Side-chain swaps in an antibody Fv against an ArnR1-like domain

The target was an ArnR1-like winged helix-turn-helix domain-containing protein from the TACK group: MWWRLLKFKRSYYEIIYDILRFCVKPRRISGIAQHCNLNTVNAKKYLEELTRKGLIKKIDDSYITSEKGFEYLKAFEEFYRLLFA

The starting Fv, numbered sequentially along each chain, was: VH: DVQLQESGPSLVKPSQTLSLTCSVTGDSVTSRGRSWIRKFPGNRLEYMGYVKLDGDTVYNPSLKSRISITRDTSKNQYYLDLNSVTTEDTATYYCANYQLEYWGQGTLVTVSA VL: DIVLTQSPATLSVTPGNSVSLSCRASQSVSFFLHWYQQKSHESPRLLIKFAEYLASGIPSRFSGSGSGTDFTLSINSVETEDFGMYFCQQSFGSIGTFGGGTKLEIK

Folding the sequences together gives this model.
């Protein structure tokens, strides 16, 4: 992700993007925490909120980005293109 | 197992409305976005539009106000209506989920006088 | 509209050899690029989703790569059942679009 390369602190929305982007394939919470550079407590908080908003689905012990979650990813990409292009 | 099946007429006269049904089995029609795609002679594929989980629709601008996609949760079906057809609407019509993972078998519709 | 240009239009290959198919987008589609196979008289079959993820039930000889505007479908050691049409499709725009296809045929 480009904001990681710039070494700036991530906003809440960038963390959501990182989680949803990683979960286009089914992922467990430990993998999500590691990939997104979160501790497990914070990762769980994000995942509970994203599930409640319908942006991610929990299936057994795995998380997968929903159709609404893909809309978030595309909207975020367009926002960043307009802002930083 | 998820299955999609198109049904409807194979021949439609110009200026009429083309109406197709997609029957969904193994999945609820409201659990995924639902799409219509067509393939013209010459292997050109066109994404016609889809209905979202919440019932909102997104249509290809090239079809403008001619297209309508609706669903019936009690029958577990969704529908394509394409108004004012011409011979250029002759194609094989497919139903599929929004992410195009599951496709129906396709139905050839010929528009001819 | 986001235009997807596939090349080559036709690719002749001897079974056992490997091939790569190209899809170029007229503007960035990020990773929202998917690959389909369609054989004569069949519906399209999803092979690769989101540029690189193998769809369920698809043999591992298929792989995808790329991001932005440049994408590649690779088939390692082509088998006789692999001959047919291959399409790329983008889902980044509000309405997806398809490439014109590459025909994979026996040499």
């Amino acid at each position: 992700m480009w904001w990681r390369l710039l070494k700036f602190k991530r906003s809440y929305y960038e963390i959501i993007y990182d989680i949803l982007r990683f979960c286009v394939k089914p992922r467990r919470i430990s993998g999500i925490a590691q990939h997104c550079n979160l501790n497990t407590v914070n990762a769980k908080k994000y995942l509970e909120e994203l599930t409640r908003k319908g942006l991610i689905k929990k299936i057994d012990d795995s998380y997968i980005t929903s159709e609404k979650g893909f809309e978030y990813l595309k909207a975020f990409e367009e926002f960043y293109r307009l802002l930083f292009a | 197992d998820v299955q999609l099946q198109e049904s409807g007429p194979s021949l439609v006269k110009p200026s009429q409305t083309l109406s197709l049904t997609c029957s969904v089995t193994g999945d609820s029609v409201t659990s995924r976005g639902r799409s219509w795609i067509r393939k013209f002679p010459g292997n050109r594929l066109e994404y016609m539009g889809y209905v979202k989980l919440d019932g909102d629709t997104v249509y290809n601008p090239s079809l403008k106000s001619r297209i309508s996609i609706t669903r019936d949760t009690s029958k577990n079906q969704y529908y394509l209506d394409l108004n004012s057809v011409t011979t250029e609407d002759t194609a094989t019509y497919y139903c599929a989920n929004y992410q195009l993972e599951y496709w129906g078998q396709g139905t050839l519709v010929t528009v001819s006088a | 509209d986001i235009v997807l240009t596939q090349s080559p239009a036709t690719l002749s290959v001897t079974p056992g050899n490997s091939v790569s198919l190209s899809c170029r987008a007229s503007q960035s589609v990020s990773f929202f690029l998917h690959w389909y196979q369609q054989k004569s008289h069949e519906s399209p079959r999803l092979l690769i989703k989101f540029a690189e993820y193998l769809a369920s039930g698809i043999p591992s000889r298929f792989s995808g790569s790329g991001s932005g505007t440049d994408f590649t479908l690779s088939i390692n050691s082509v088998e006789t059942e692999d001959f047919g049409m291959y399409f790329c499709q983008q889902s980044f725009g509000s309405i997806g679009t398809f490439g014109g296809g590459t025909k994979l045929e026996i040499k």

All structures and changes in binding described here were computed, and none was measured.

Variant 1. The swap was light F32I, in CDR-L1, where the phenyl ring lay against target F70 and K74. The model indicated a greatly weakened interface, and the swap was dropped. No reliable binding geometry emerged. Isoleucine is also hydrophobic, so the loss probably reflected shape: a branched chain cannot offer the flat face of a ring.

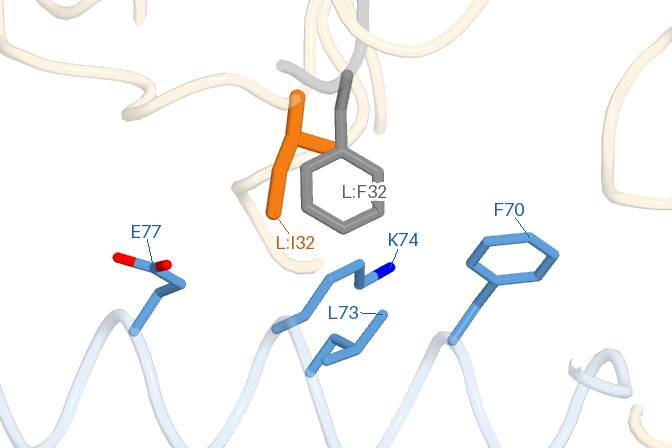
Light F32I beside target F70, L73, K74 and E77, with the old side chain gray, the new one orange and the target's residues blue. Only one of the repeated predictions is pictured each time, with dashes for its possible hydrogen bonds; the description keeps to bonds found in a majority of the models.

Variant 2. Light S30K replaced a CDR-L1 serine that hydrogen-bonded to target E77. Binding was assessed as far weaker than that of the starting design, which was retained. The complex could not be modelled with confidence. Although lysine complements glutamate in charge, its long, flexible chain may have been a poor substitute for a short hydroxyl contact.

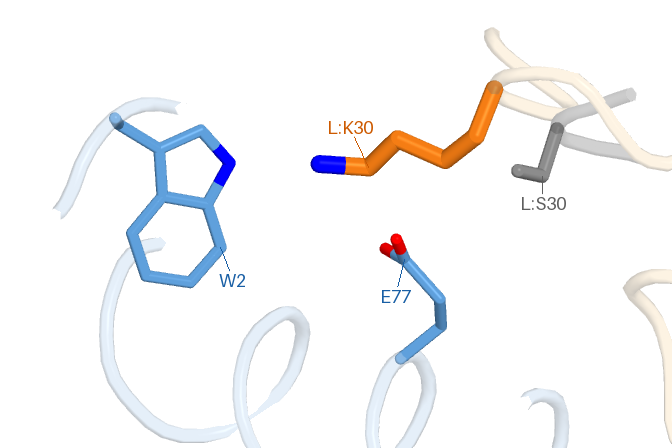
Light S30K with target W2 and E77.

Variant 3. Light F92V changed a CDR-L3 residue that rested on target K74 and E77. In the prediction, this variant seemed to bind much less strongly than the starting design, and it was set aside. Its placement was uncertain. Valine was plausibly too short to cover the hydrocarbon stems of those two charged residues.

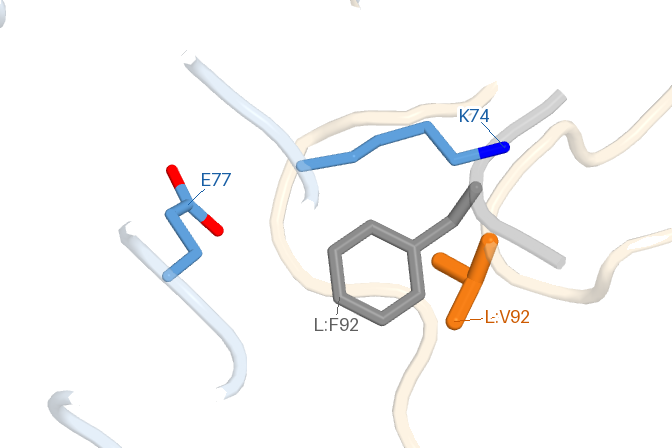
Light F92V with target K74 and E77.

Variant 4. In light F31H, the outgoing CDR-L1 ring had contacted target R21 and V24. Affinity was estimated to be far below that of the starting design, so phenylalanine stayed. No dependable complex was obtained. Histidine is smaller and more polar, and presumably made a poorer partner for valine and the arginine stem.

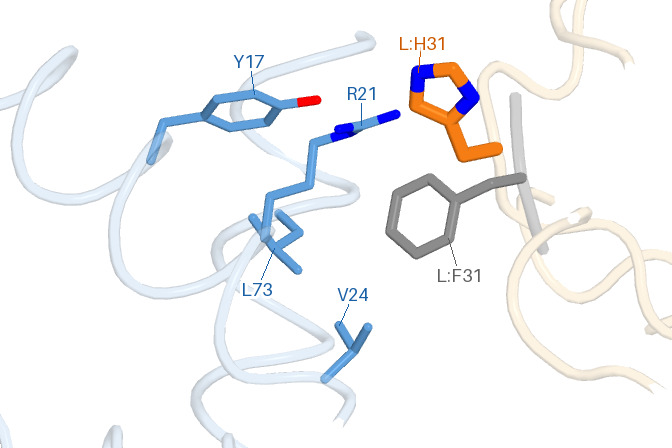
Light F31H among target Y17, R21, V24 and L73.

Variant 5. Light S30R put arginine in place of the serine bonded to target E77. This variant was expected to bind much more weakly than the starting design and was discarded. As with lysine, the binding geometry was unresolved, suggesting that a long cation did not readily fill the serine's role.

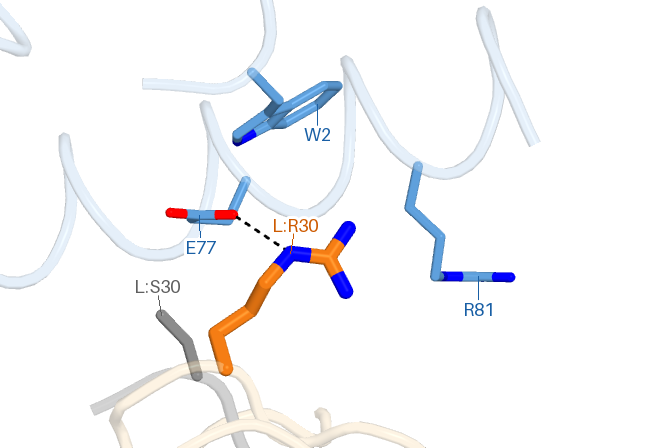
Light S30R with target W2, E77 and R81.

Variant 6. Light F92W enlarged the ring lying over target K74 and E77. Predicted affinity turned out higher, and this became the best design so far. Tryptophan kept both contacts, although heavy Y98 lost its hydrogen bond to target K74. Taken with the valine result, this suggested that a broad aromatic face suited the two side-chain stems.

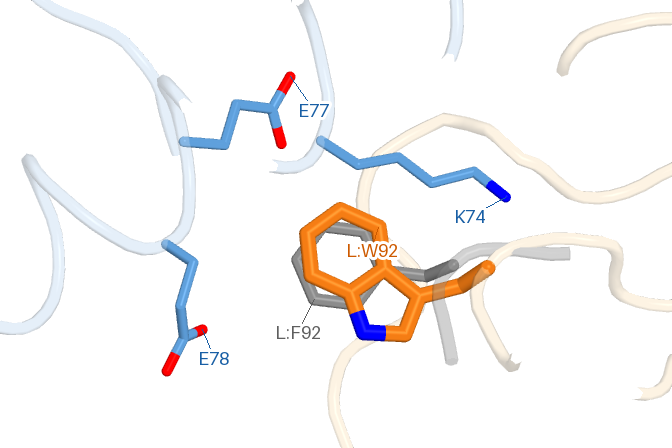
Light F92W with target K74, E77 and E78.

Variant 7. Heavy L53F, in CDR-H2, was paired with heavy Y98F, in CDR-H3. The leucine had only grazed target E67, while the tyrosine lay against it. The model left the interface about as strong as in the best design so far, and neither swap was kept. Both new rings contacted target E67, and heavy K52 formed a salt bridge with target E71, but these contacts brought no evident net gain.

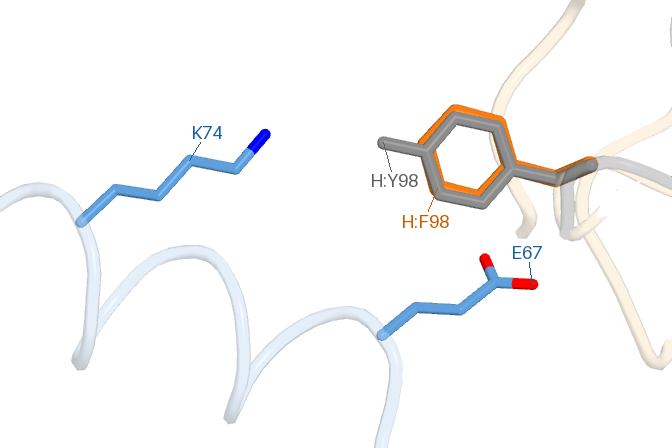
Heavy Y98F with target E67 and K74.

Variant 8. Heavy G33S added a side chain to a CDR-H1 residue whose backbone hydrogen-bonded to target E67. Computed binding was stronger than that of the best design so far, and the swap was carried forward with light W92. Serine preserved the backbone bond and added a side-chain bond to the same glutamate, while heavy Y98 lost its packing there. The small hydroxyl probably helped by giving the carboxylate a second donor.

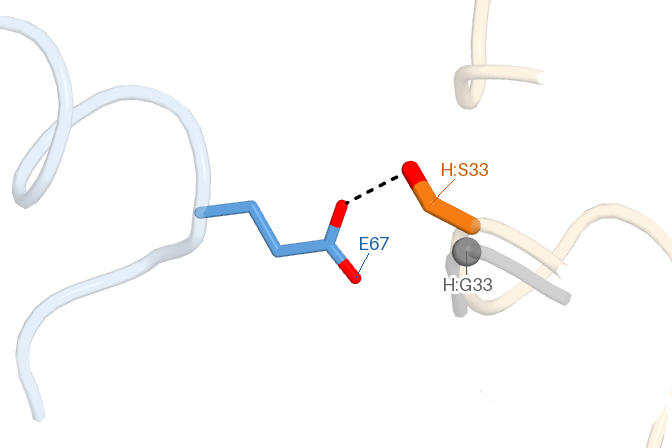
Heavy G33S with target E67.

Variant 9. Light F31A removed the ring that covered target R21 and V24. The variant appeared in the model to bind far less strongly than the best design so far and was rejected. Alanine scarcely reached R21 and no longer met V24. Heavy Q99 gained packing against target F70, which apparently could not make up for the uncovered nonpolar surface.

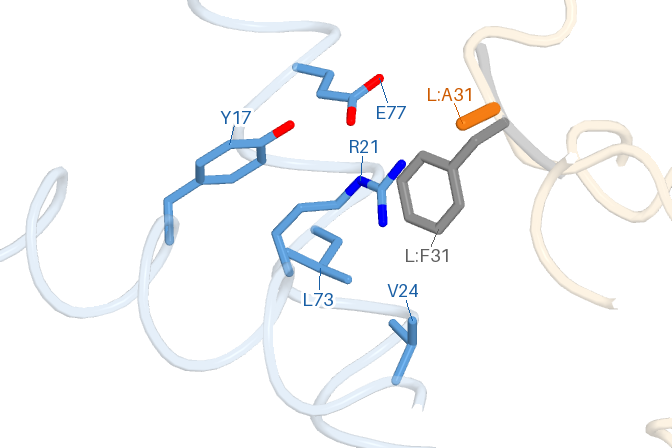
Light F31A among target Y17, R21, V24, L73 and E77.

Variant 10. Heavy L53Y was combined with light W92D. In the best design so far, the leucine contacted target E67 and the tryptophan covered target K74 and E77. Affinity was estimated to be much lower, and both swaps were abandoned. The tyrosine lay along target E67, K68 and E71 and hydrogen-bonded to E71, while heavy K52, Y98 and Q99 also gained contacts. The aspartate, however, lost the tryptophan's packing and brought negative charge near target E77, and light F32 lost contact with target F70. Repulsion and lost packing were plausible causes, though neither swap was tested alone.

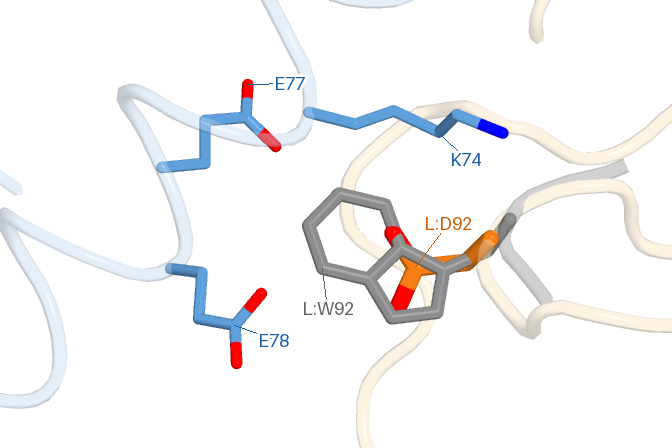
Light W92D with target K74, E77 and E78.

Variant 11. Heavy R32Q, in CDR-H1, accompanied light Y53I, in CDR-L2. The arginine had just brushed target E67, and the tyrosine had rested on target V24 and K25. This variant was expected to bind more tightly than the best design so far and took its place, with both swaps. Glutamine remained marginal, isoleucine kept the V24 and K25 contacts, and heavy Y98 regained its packing on target E67. Light position 53 evidently did not require a ring, but the gain could not be assigned to either swap.

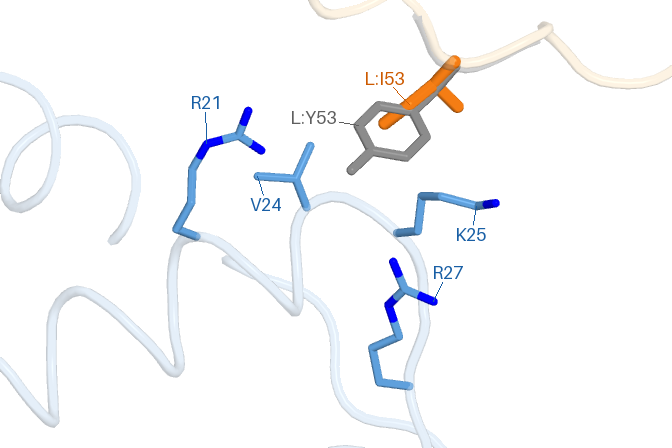
Light Y53I with target R21, V24, K25 and R27.

Variant 12. Light S30R was tried in this new background, where the serine still hydrogen-bonded to target E77. Predicted affinity came out lower than that of the best design so far, and serine was retained. This time arginine could be placed: it lay against target E77 and formed salt bridges with E77 and E78, but also approached the positive target R81. That repulsion, and the cost of ordering a long side chain, may have outweighed the bridges, as they might have for the earlier cations.

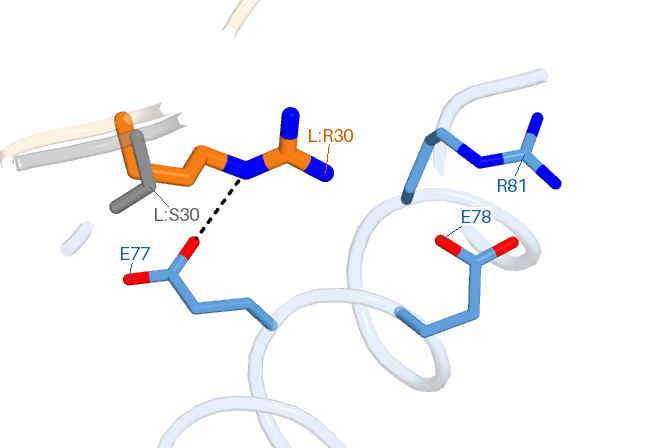
Light S30R with target E77, E78 and R81.

Variant 13. Heavy S33T and light F31V altered the serine bonded twice to target E67 and the ring on target R21 and V24. The model indicated a much weaker interface than in the best design so far, and the pair was dropped. No trustworthy arrangement was found. Losing the ring fitted the earlier results at light position 31, while threonine's own effect remained unknown.

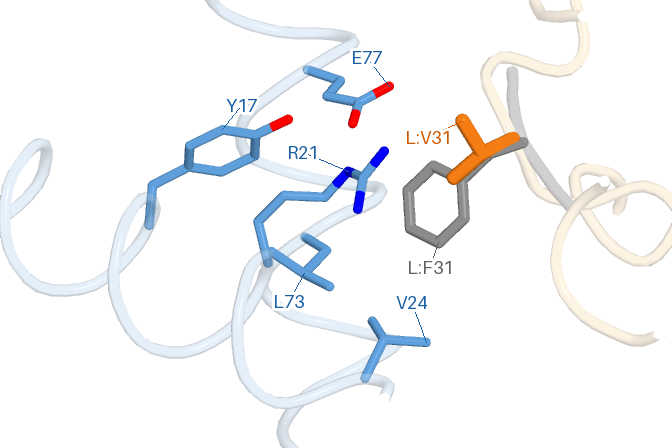
Light F31V among target Y17, R21, V24, L73 and E77.

Variant 14. Heavy S33Y was paired with light W92F. The serine held target E67, while the tryptophan covered target K74 and E77 and made a backbone hydrogen bond to K74. Binding was computed to be far weaker than that of the best design so far, which stood. Tyrosine kept the backbone bond to target E67, packed against E67 and E71, and bonded to E71, and heavy K52 and Y98 gained polar contacts. Yet serine's side-chain bond was gone, and phenylalanine retained only the packing on K74. Each swap undid an earlier gain, so both may have contributed.

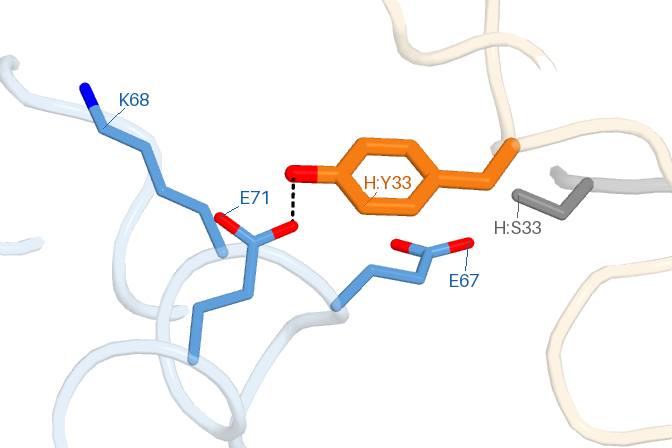
Heavy S33Y with target E67, K68 and E71.

Variant 15. Heavy Q99I changed a CDR-H3 residue that only skimmed target F70. The variant seemed, by prediction, to bind about as strongly as the best design so far, and it was not adopted. Isoleucine made no lasting target contact, so its added hydrophobicity probably went unused.

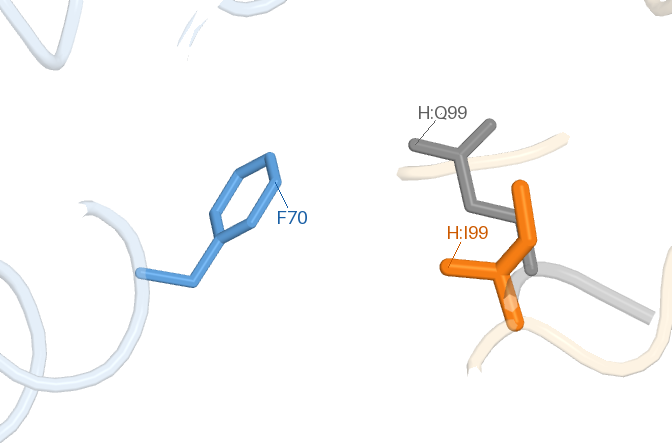
Heavy Q99I with target F70.

Variant 16. Heavy Y98F, now alone, removed the hydroxyl from a ring touching target E67 and F70. Estimated affinity was close to that of the best design so far, and tyrosine was left in place. Phenylalanine contacted only E67. As in variant 7, the hydroxyl appeared dispensable.

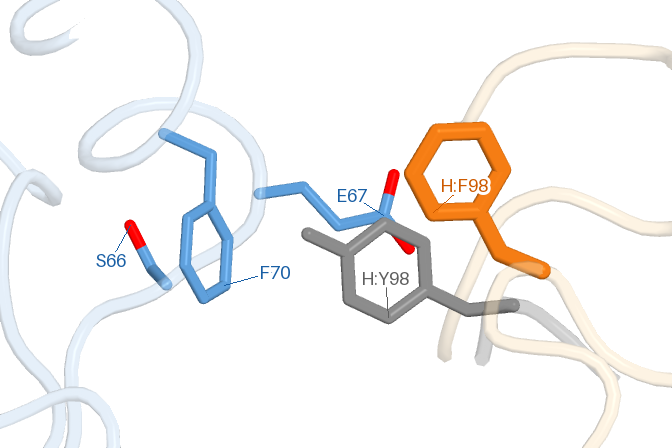
Heavy Y98F with target S66, E67 and F70.

Variant 17. Light F31Y came with light G93F, in CDR-L3. The phenylalanine had covered target R21 and V24, and the glycine had barely reached target K74. Much weaker binding was expected than for the best design so far, and neither swap was kept. Tyrosine held R21 but lost V24, and the new phenylalanine found no stable target partner. The added hydroxyl may have displaced the ring, or replacing glycine may have strained the loop; the two effects were not separated.

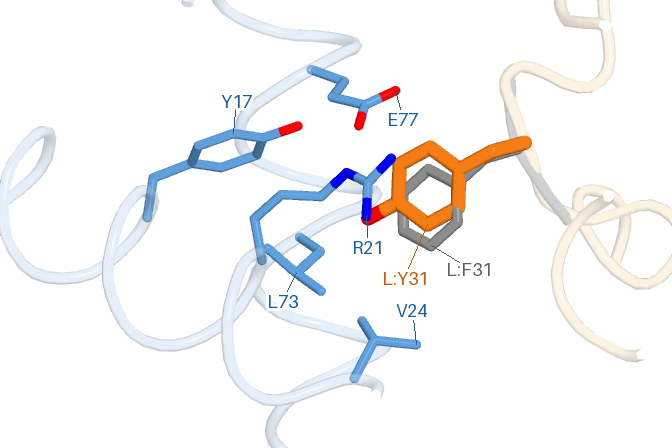
Light F31Y among target Y17, R21, V24, L73 and E77.

The best design overall was variant 11, carrying heavy R32Q and G33S and light Y53I and F92W. Its interface was modelled with confidence, and its predicted binding was far stronger than that of the starting design.

Its sequence was: VH: DVQLQESGPSLVKPSQTLSLTCSVTGDSVTSQSRSWIRKFPGNRLEYMGYVKLDGDTVYNPSLKSRISITRDTSKNQYYLDLNSVTTEDTATYYCANYQLEYWGQGTLVTVSA VL: DIVLTQSPATLSVTPGNSVSLSCRASQSVSFFLHWYQQKSHESPRLLIKFAEILASGIPSRFSGSGSGTDFTLSINSVETEDFGMYFCQQSWGSIGTFGGGTKLEIK

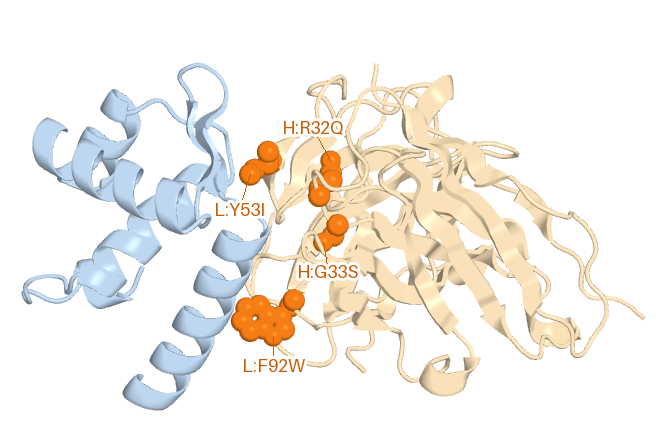
The whole final complex, with the target pale blue, the binder pale orange and the side chains that differ from the start shown as orange spheres.

Against this largely helical site, the predictions favored light-chain aromatic rings laid over nonpolar residues and the stems of charged ones: light F31 on target R21 and V24, light F32 on target F70 and K74, and light W92 on target K74 and E77. Light F50, never varied, covered target V24 and F70, and isoleucine served at light position 53 against target V24 and K25. Small hydroxyl side chains were preferred at two glutamates, heavy S33 at target E67 and light S30 at target E77, while the backbones of light S91 and W92 bonded to target K74. Heavy position 98 accepted tyrosine or phenylalanine, and isoleucine at heavy position 99 made little difference.

The predictions disfavored smaller or more polar replacements for the rings at light positions 31, 32 and 92, and long cations at light position 30. On the evidence of a paired swap, they also argued against negative charge beside target E77. Added salt bridges and hydrogen bonds did not rescue predicted binding when the ring packing or the serine contacts were given up.